Researcher: The target is a bacterial lysozyme, with this sequence: MVQPMPQKVYDAVVSFAFNVGTGNACSSTLVKLLNQRRWADACHQLPRWVYVKGVFNQGLDNRRAREMAWCLKGA

The starting minibinder is: SREVRLARRQIAKLFRELRFIFRNNALHLSAPTDKRFQKFKRKVKRMKISSADRKELDKYVAQLALIISLFKRRQQ

Modelled complex:
């Protein structure tokens, strides 16, 4: 039985993807979890991406928290 | 360099195209768009460029790849 990606998960993750320019390793983990339909686990990956040039960015942290919250509502 | 500037323009074009697809709730990533991205990704991998430019371009390529993979999963 195929479970389609919930709309809120899709919207949150796509919004995140347009905002972040992060390396393949994290993207590979997120993609793997989405492929496994592990929606909540995928949502919990989003807070990892809160750095600009290695420096913590409070604005990104706030955004990732909102994106994760929206994502979890669909998981 | 000129090669890096052209790559940046191609990246910007791909982002605009993908953003249009997302904003207009389009049902499918077109096969030509996916093939153009895959060809571009291979081109970037072969470029002989500075490590700083490599880091920058690889970041954007990874970002585009993620967005495209998400569009493909929506089609399932």
């Amino acid at each position: 039985m195929v479970q389609p990606m919930p709309q809120k998960v899709y919207d949150a993750v796509v919004s995140f993807a347009f905002n972040v320019g992060t390396g393949n390793a994290c993207s590979s983990t997120l993609v793997k979890l989405l492929n496994q339909r592990r929606w909540a686990d995928a949502c919990h990956q989003l807070p990892r991406w809160v750095y600009v040039k290695g420096v913590f960015n409070q604005g990104l942290d706030n955004r990732r928290a909102r994106e994760m919250a929206w994502c979890l509502k669909g998981a | 360099s000129r090669e890096v500037r052209l790559a940046r323009r191609q990246i910007a074009k791909l982002f605009r195209e993908l953003r249009f697809i997302f904003r207009n709730n389009a049902l499918h990533l077109s096969a030509p768009t996916d093939k153009r991205f895959q060809k571009f990704k291979r081109k970037v991998k072969r470029m002989k460029i500075s490590s700083a430019d490599r880091k920058e371009l690889d970041k954007y390529v990874a970002q585009l790849a993620l967005i495209i993979s998400l569009f493909k999963r929506r089609q399932q």

Modeller: Every structure and effect here is computed from a predicted binding interface, not measured.

Researcher: What does L66Y, in the binder's third helix, do?

Modeller: It is predicted to diminish binding. Leu66 rests against the target's Ala17, whereas the tyrosine variant cannot be placed reliably on the target. A larger ring with a polar tip may fit this small hydrophobic spot poorly, so Leu66 stays.

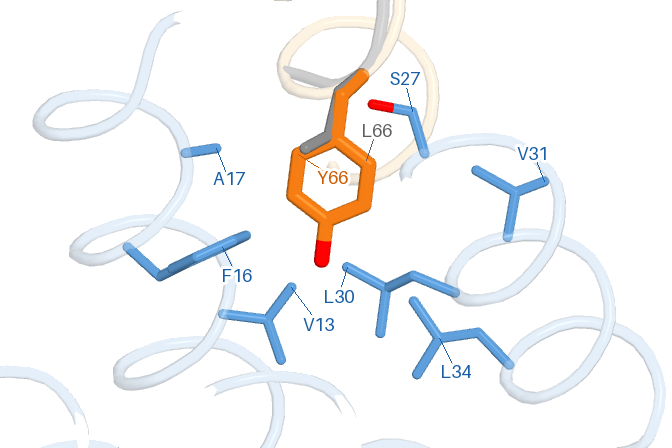
L66Y overlaid on the earlier pose, with the old side chain gray, the new one orange, and target residues including Ala17 and Ser27 blue. Throughout, dashed lines are the polar contacts of just the one model drawn; the description keeps to bonds found in a majority of the models.

Researcher: And R19M, in the first helix?

Modeller: This mutation is predicted to be damaging. The binder's Arg19 lies against the target's Phe18, and with methionine no dependable pose emerges. Arginine's flat, charged end can interact favorably with an aromatic ring, which may be what methionine lacks.

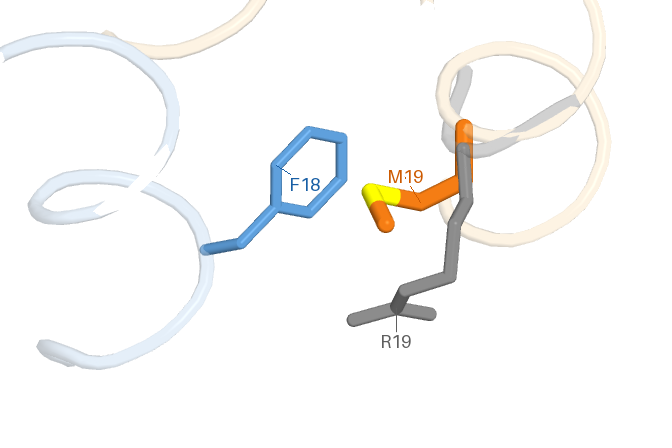
R19M overlaid on the earlier pose beside target Phe18.

Researcher: What about Q63F, in the third helix?

Modeller: It is predicted to diminish binding, leaving the starting design as the current lead. Gln63 hydrogen-bonds to the backbone of target Ala17 and touches Val20 and Gly21. The variant's placement is uncertain, but a phenylalanine side chain cannot make that bond, a likely cost.

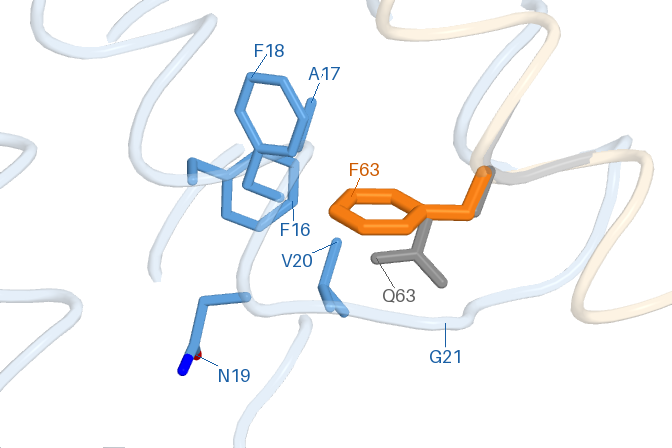
Q63F overlaid on the earlier pose near target Ala17, Val20 and Gly21.

Researcher: How does F22Y, in the first helix, fare?

Modeller: It is predicted to boost binding and becomes the current lead. Phe22 contacts the target's Tyr10, Val14 and Phe18. Tyr22 keeps the first two and adds a hydrogen bond to target Asp11. The gain probably comes from a hydroxyl that reaches the carboxylate while the ring still covers hydrophobic surface.

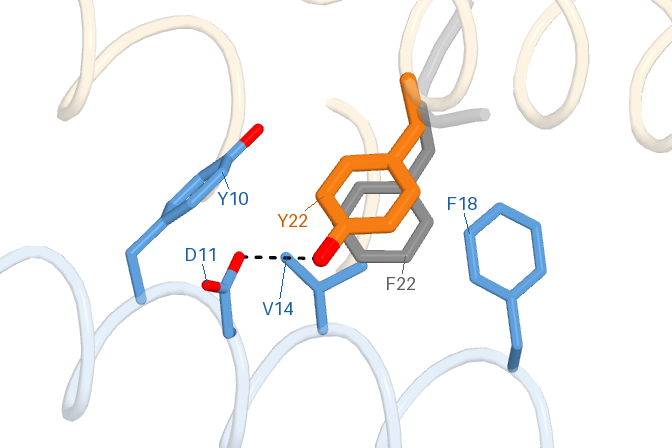
F22Y with target Tyr10, Asp11, Val14 and Phe18.

Researcher: What follows from K59G, in the third helix?

Modeller: This step is predicted to boost binding greatly, and Gly59 joins Tyr22 in the current lead. Lys59 leans on target Thr22, while glycine only grazes Gly21, Thr22 and Asn24. Nearby, the binder's Tyr60 gains contact with Thr22, and its Gln63 with Gly21. Glycine usually destabilizes a helix, but removing the long lysine may let its neighbors settle against this target loop.

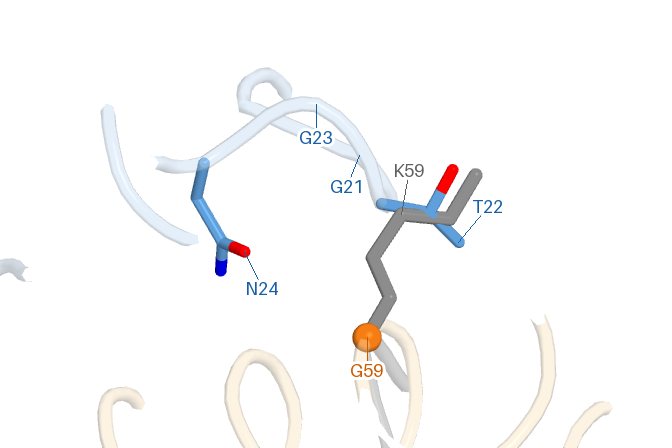
K59G beside target Gly21, Thr22, Gly23 and Asn24.

Researcher: And L70I, further along that helix?

Modeller: It is predicted to be advantageous, so it is carried forward too. Leu70 touches the target's Val13 and Val14, whereas Ile70 touches Tyr10 and Val13. The binder's Leu66, Phe71 and Arg73 also pick up contacts with target Ser27, Tyr10 and Leu34, respectively. Isoleucine is the same size as leucine but branches nearer the backbone, so shape seems to improve how the helix sits.

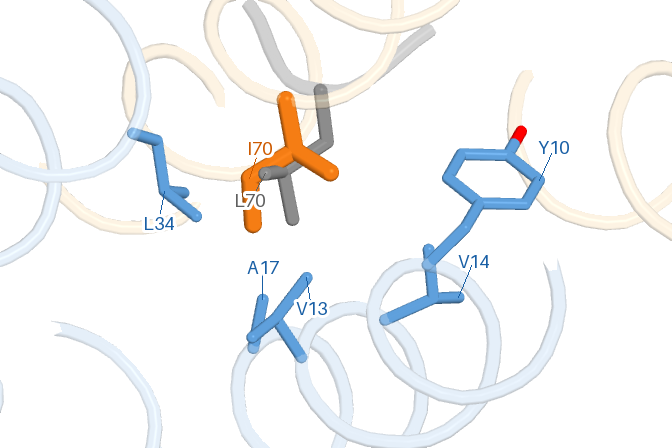
L70I among target Tyr10, Val13, Val14, Ala17 and Leu34.

Researcher: What does R74M do, near the end of the third helix?

Modeller: It is predicted to be severely damaging. In the current lead, Arg74 hydrogen-bonds to the target's Gln7 and Met5 backbone, and lies against Gln7 and Tyr10. With methionine, the binder adopts a different pose, where Met74 meets target Ala12, Glu67 and Trp70. Those lost hydrogen bonds may help hold the helix end in place.

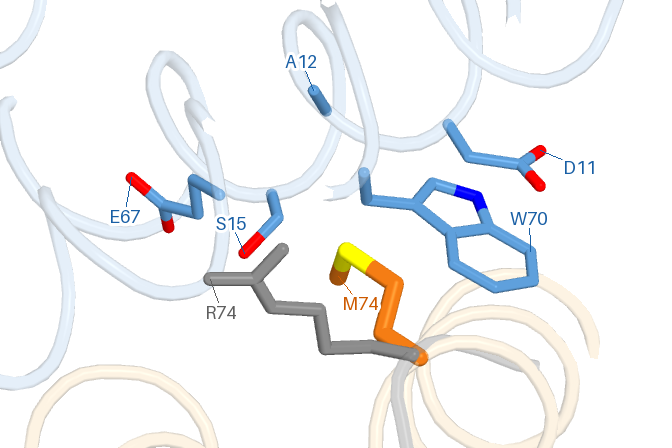
R74M with the old binder overlaid on the new pose, near target Ala12, Glu67 and Trp70.

Researcher: And R74Y at the same position?

Modeller: Tyrosine is predicted to be tolerated, with essentially no change, so the current lead keeps arginine. Tyr74 rests against target Met5 and Tyr10 and still hydrogen-bonds to Gln7. That suggests positive charge is dispensable if the side chain can both pack and reach Gln7.

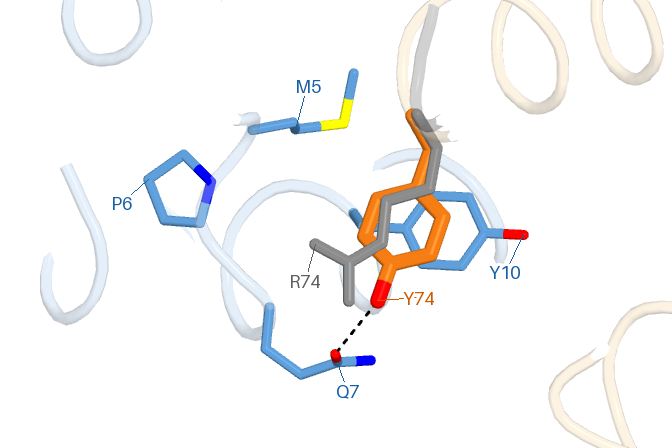
R74Y with target Met5, Pro6, Gln7 and Tyr10.

Researcher: How about Q63M, back in the middle of that helix?

Modeller: It is predicted to diminish binding sharply. Gln63 now hydrogen-bonds to the backbone of both Ala17 and Phe18 on the target, besides touching Val20 and Gly21. The methionine variant has no trustworthy placement. Methionine is close to glutamine in size, so alongside Q63F this points to the amide as the important feature.

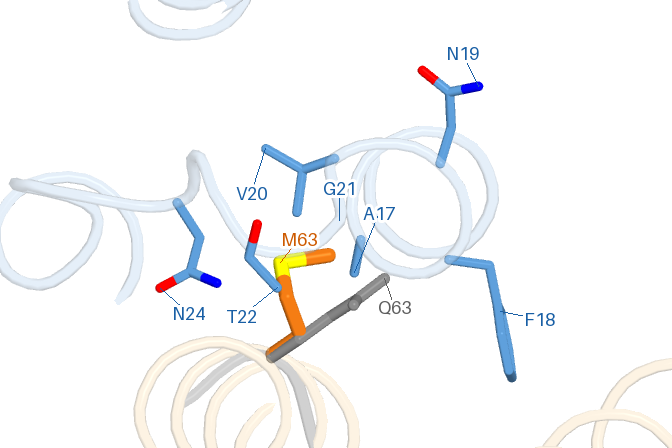
Q63M overlaid on the earlier pose near target Ala17, Phe18, Val20 and Gly21.

Researcher: What happens with L18D, in the first helix?

Modeller: That mutation is predicted to be highly damaging. The binder's Leu18 nestles against the target's Phe18, and with aspartate the arrangement of the complex is unresolved. Burying a carboxylate against an aromatic ring would mean shedding water without gaining a polar partner, a plausible reason for the loss.

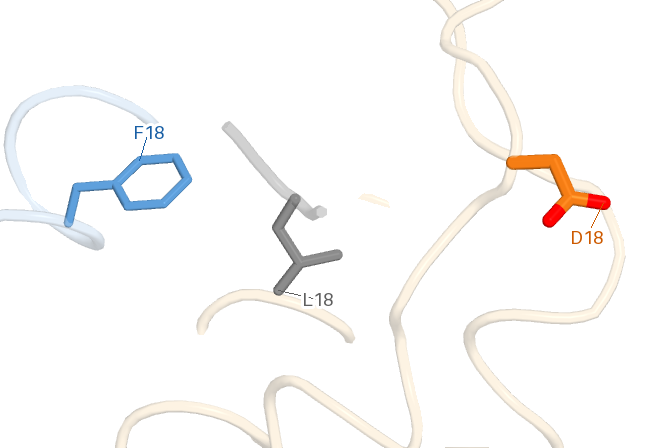
L18D overlaid on the earlier pose beside target Phe18.

Researcher: And K41A, in the second helix?

Modeller: It is predicted to be neutral and is not carried forward. Neither lysine nor alanine makes a consistent contact with the target here, which probably explains the indifference.

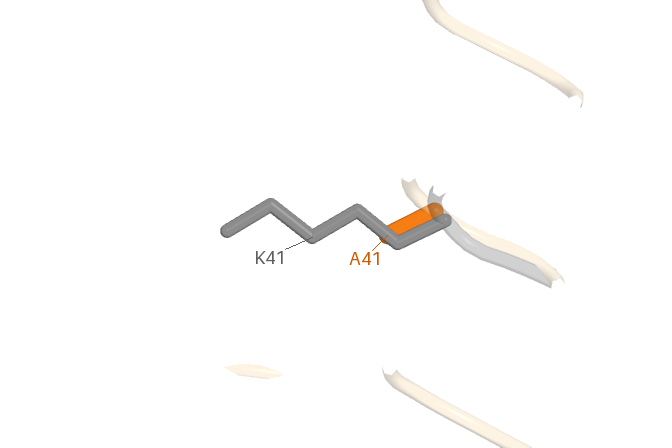
K41A, with no target residue close enough to be drawn.

Researcher: What does R74E do?

Modeller: Glutamate is predicted to diminish binding substantially. Glu74 still touches target Tyr10 but makes neither of arginine's hydrogen bonds to Met5 and Gln7, and the binder's Arg73 loses contact with target Leu34. Since uncharged tyrosine is tolerated, the missing link to Gln7 seems a better explanation than the loss of positive charge.

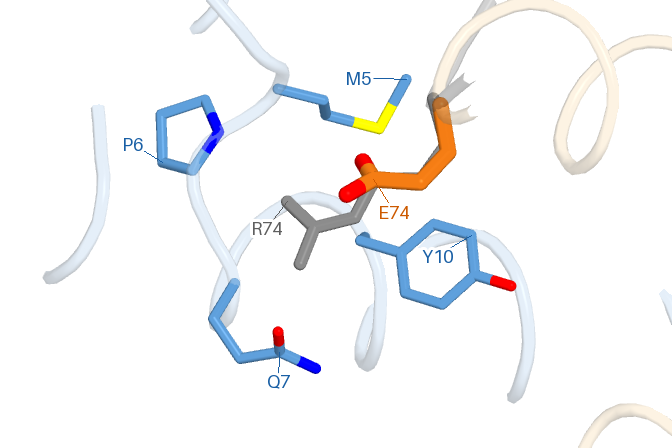
R74E with target Met5, Pro6, Gln7 and Tyr10.

Researcher: How does Y22M, in the first helix, compare with the current lead?

Modeller: It is predicted to be very damaging. Tyr22 covers the target's Tyr10 and Val14 while bonding to Asp11, and the methionine variant finds no convincing pose. Methionine has neither ring nor hydroxyl, so hydrophobicity alone appears insufficient here.

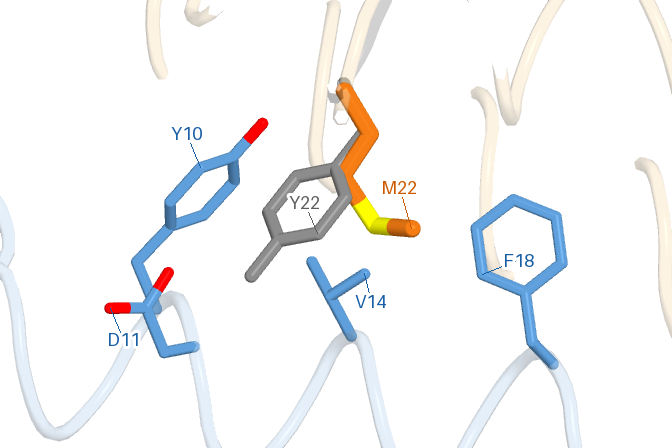
Y22M overlaid on the earlier pose near target Tyr10, Asp11 and Val14.

Researcher: What about I70R, in the third helix?

Modeller: This step is predicted to diminish binding severely. Ile70 fits against target Tyr10 and Val13, while arginine leaves the binder's position in doubt. A long, charged side chain is probably ill suited to a hydrophobic patch that accommodates leucine and isoleucine.

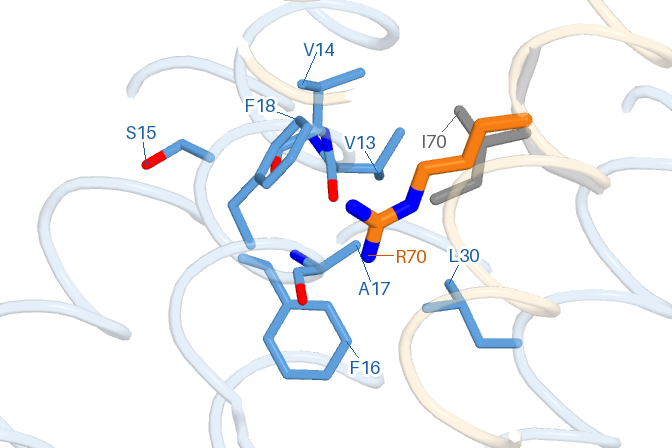
I70R overlaid on the earlier pose near target Val13, Val14 and Ala17.

Researcher: And R73D, one turn further on?

Modeller: The charge reversal is predicted to be tolerated, with no clear gain, so Arg73 stays. Arginine contacts the target's Met5, Leu34 and Asn35 and hydrogen-bonds to Asn35, but sits near the like-charged Arg37. Asp73 forms a salt bridge with Arg37, keeps Met5 and Leu34, and bonds to the Asn35 backbone. However, the binder's Arg74 loses its bond to Met5 and its packing against Gln7, so gains and losses may cancel.

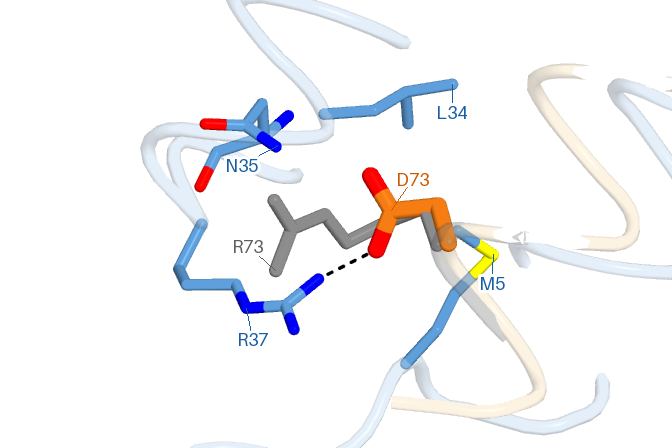
R73D with target Met5, Leu34, Asn35 and Arg37.

Researcher: What does R74T do?

Modeller: Threonine is predicted to be strongly damaging. Of arginine's target partners, Thr74 retains only Tyr10, probably being too short to reach Gln7. The binder's Leu66 and Ile70 gain contacts with target Phe16 and Val14, but its Arg73 leaves Leu34, and the hydrogen bonds from its Tyr22 to Asp11 and its Gly59 backbone to Asn24 disappear. Losing the hold at this end seems to shift the whole interface.

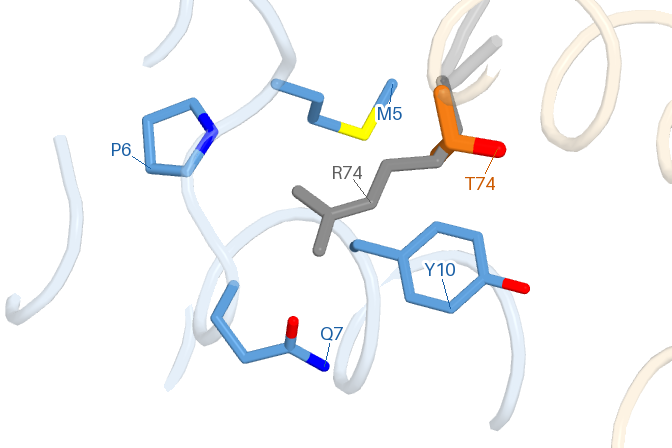
R74T with target Met5, Pro6, Gln7 and Tyr10.

Researcher: Which design comes out best overall?

Modeller: The one carrying F22Y, K59G and L70I. Together they are predicted to boost binding greatly over the start, with a confidently modelled interface.

Its sequence is: SREVRLARRQIAKLFRELRFIYRNNALHLSAPTDKRFQKFKRKVKRMKISSADRKELDGYVAQLALIISIFKRRQQ

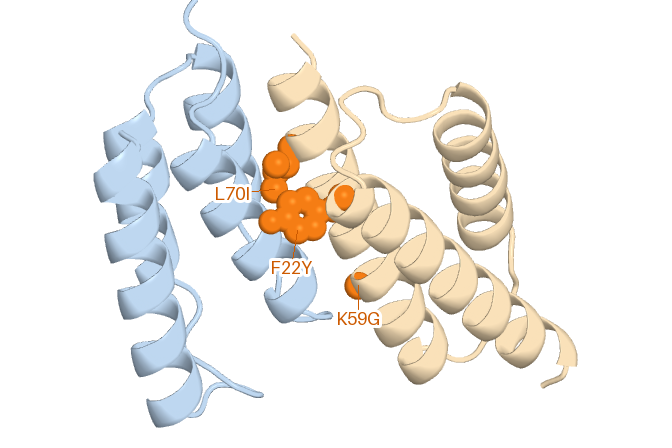
The whole final complex, with the target pale blue, the binder pale orange, and the side chains changed by F22Y, K59G and L70I as orange spheres.

Researcher: So what does this target want from a binder?

Modeller: The predictions favor a largely hydrophobic face, built from the first and third helices, over the target's Tyr10, Val13, Val14, Ala17 and Phe18. The binder's Phe15, Leu18, Arg19 and Ile67 gather around Phe18, while its Leu66, Ile70 and Phe71 continue the packing, with isoleucine preferred to leucine at 70.

Around that core, they favor well-placed hydrogen bonds from the binder: Tyr22 to Asp11, Gln63 to the backbone of Ala17 and Phe18, and arginine or tyrosine at 74 to Gln7. Glycine is preferred to lysine at 59, where its backbone bonds to target Asn24. Position 73 accepts arginine or aspartate, and position 41 lysine or alanine.

They disfavor charged replacements at 18 and 70, tyrosine at 66, methionine at 19 or 22, hydrophobic substitutes for Gln63, and side chains at 74 that give up the bond to the target's Gln7.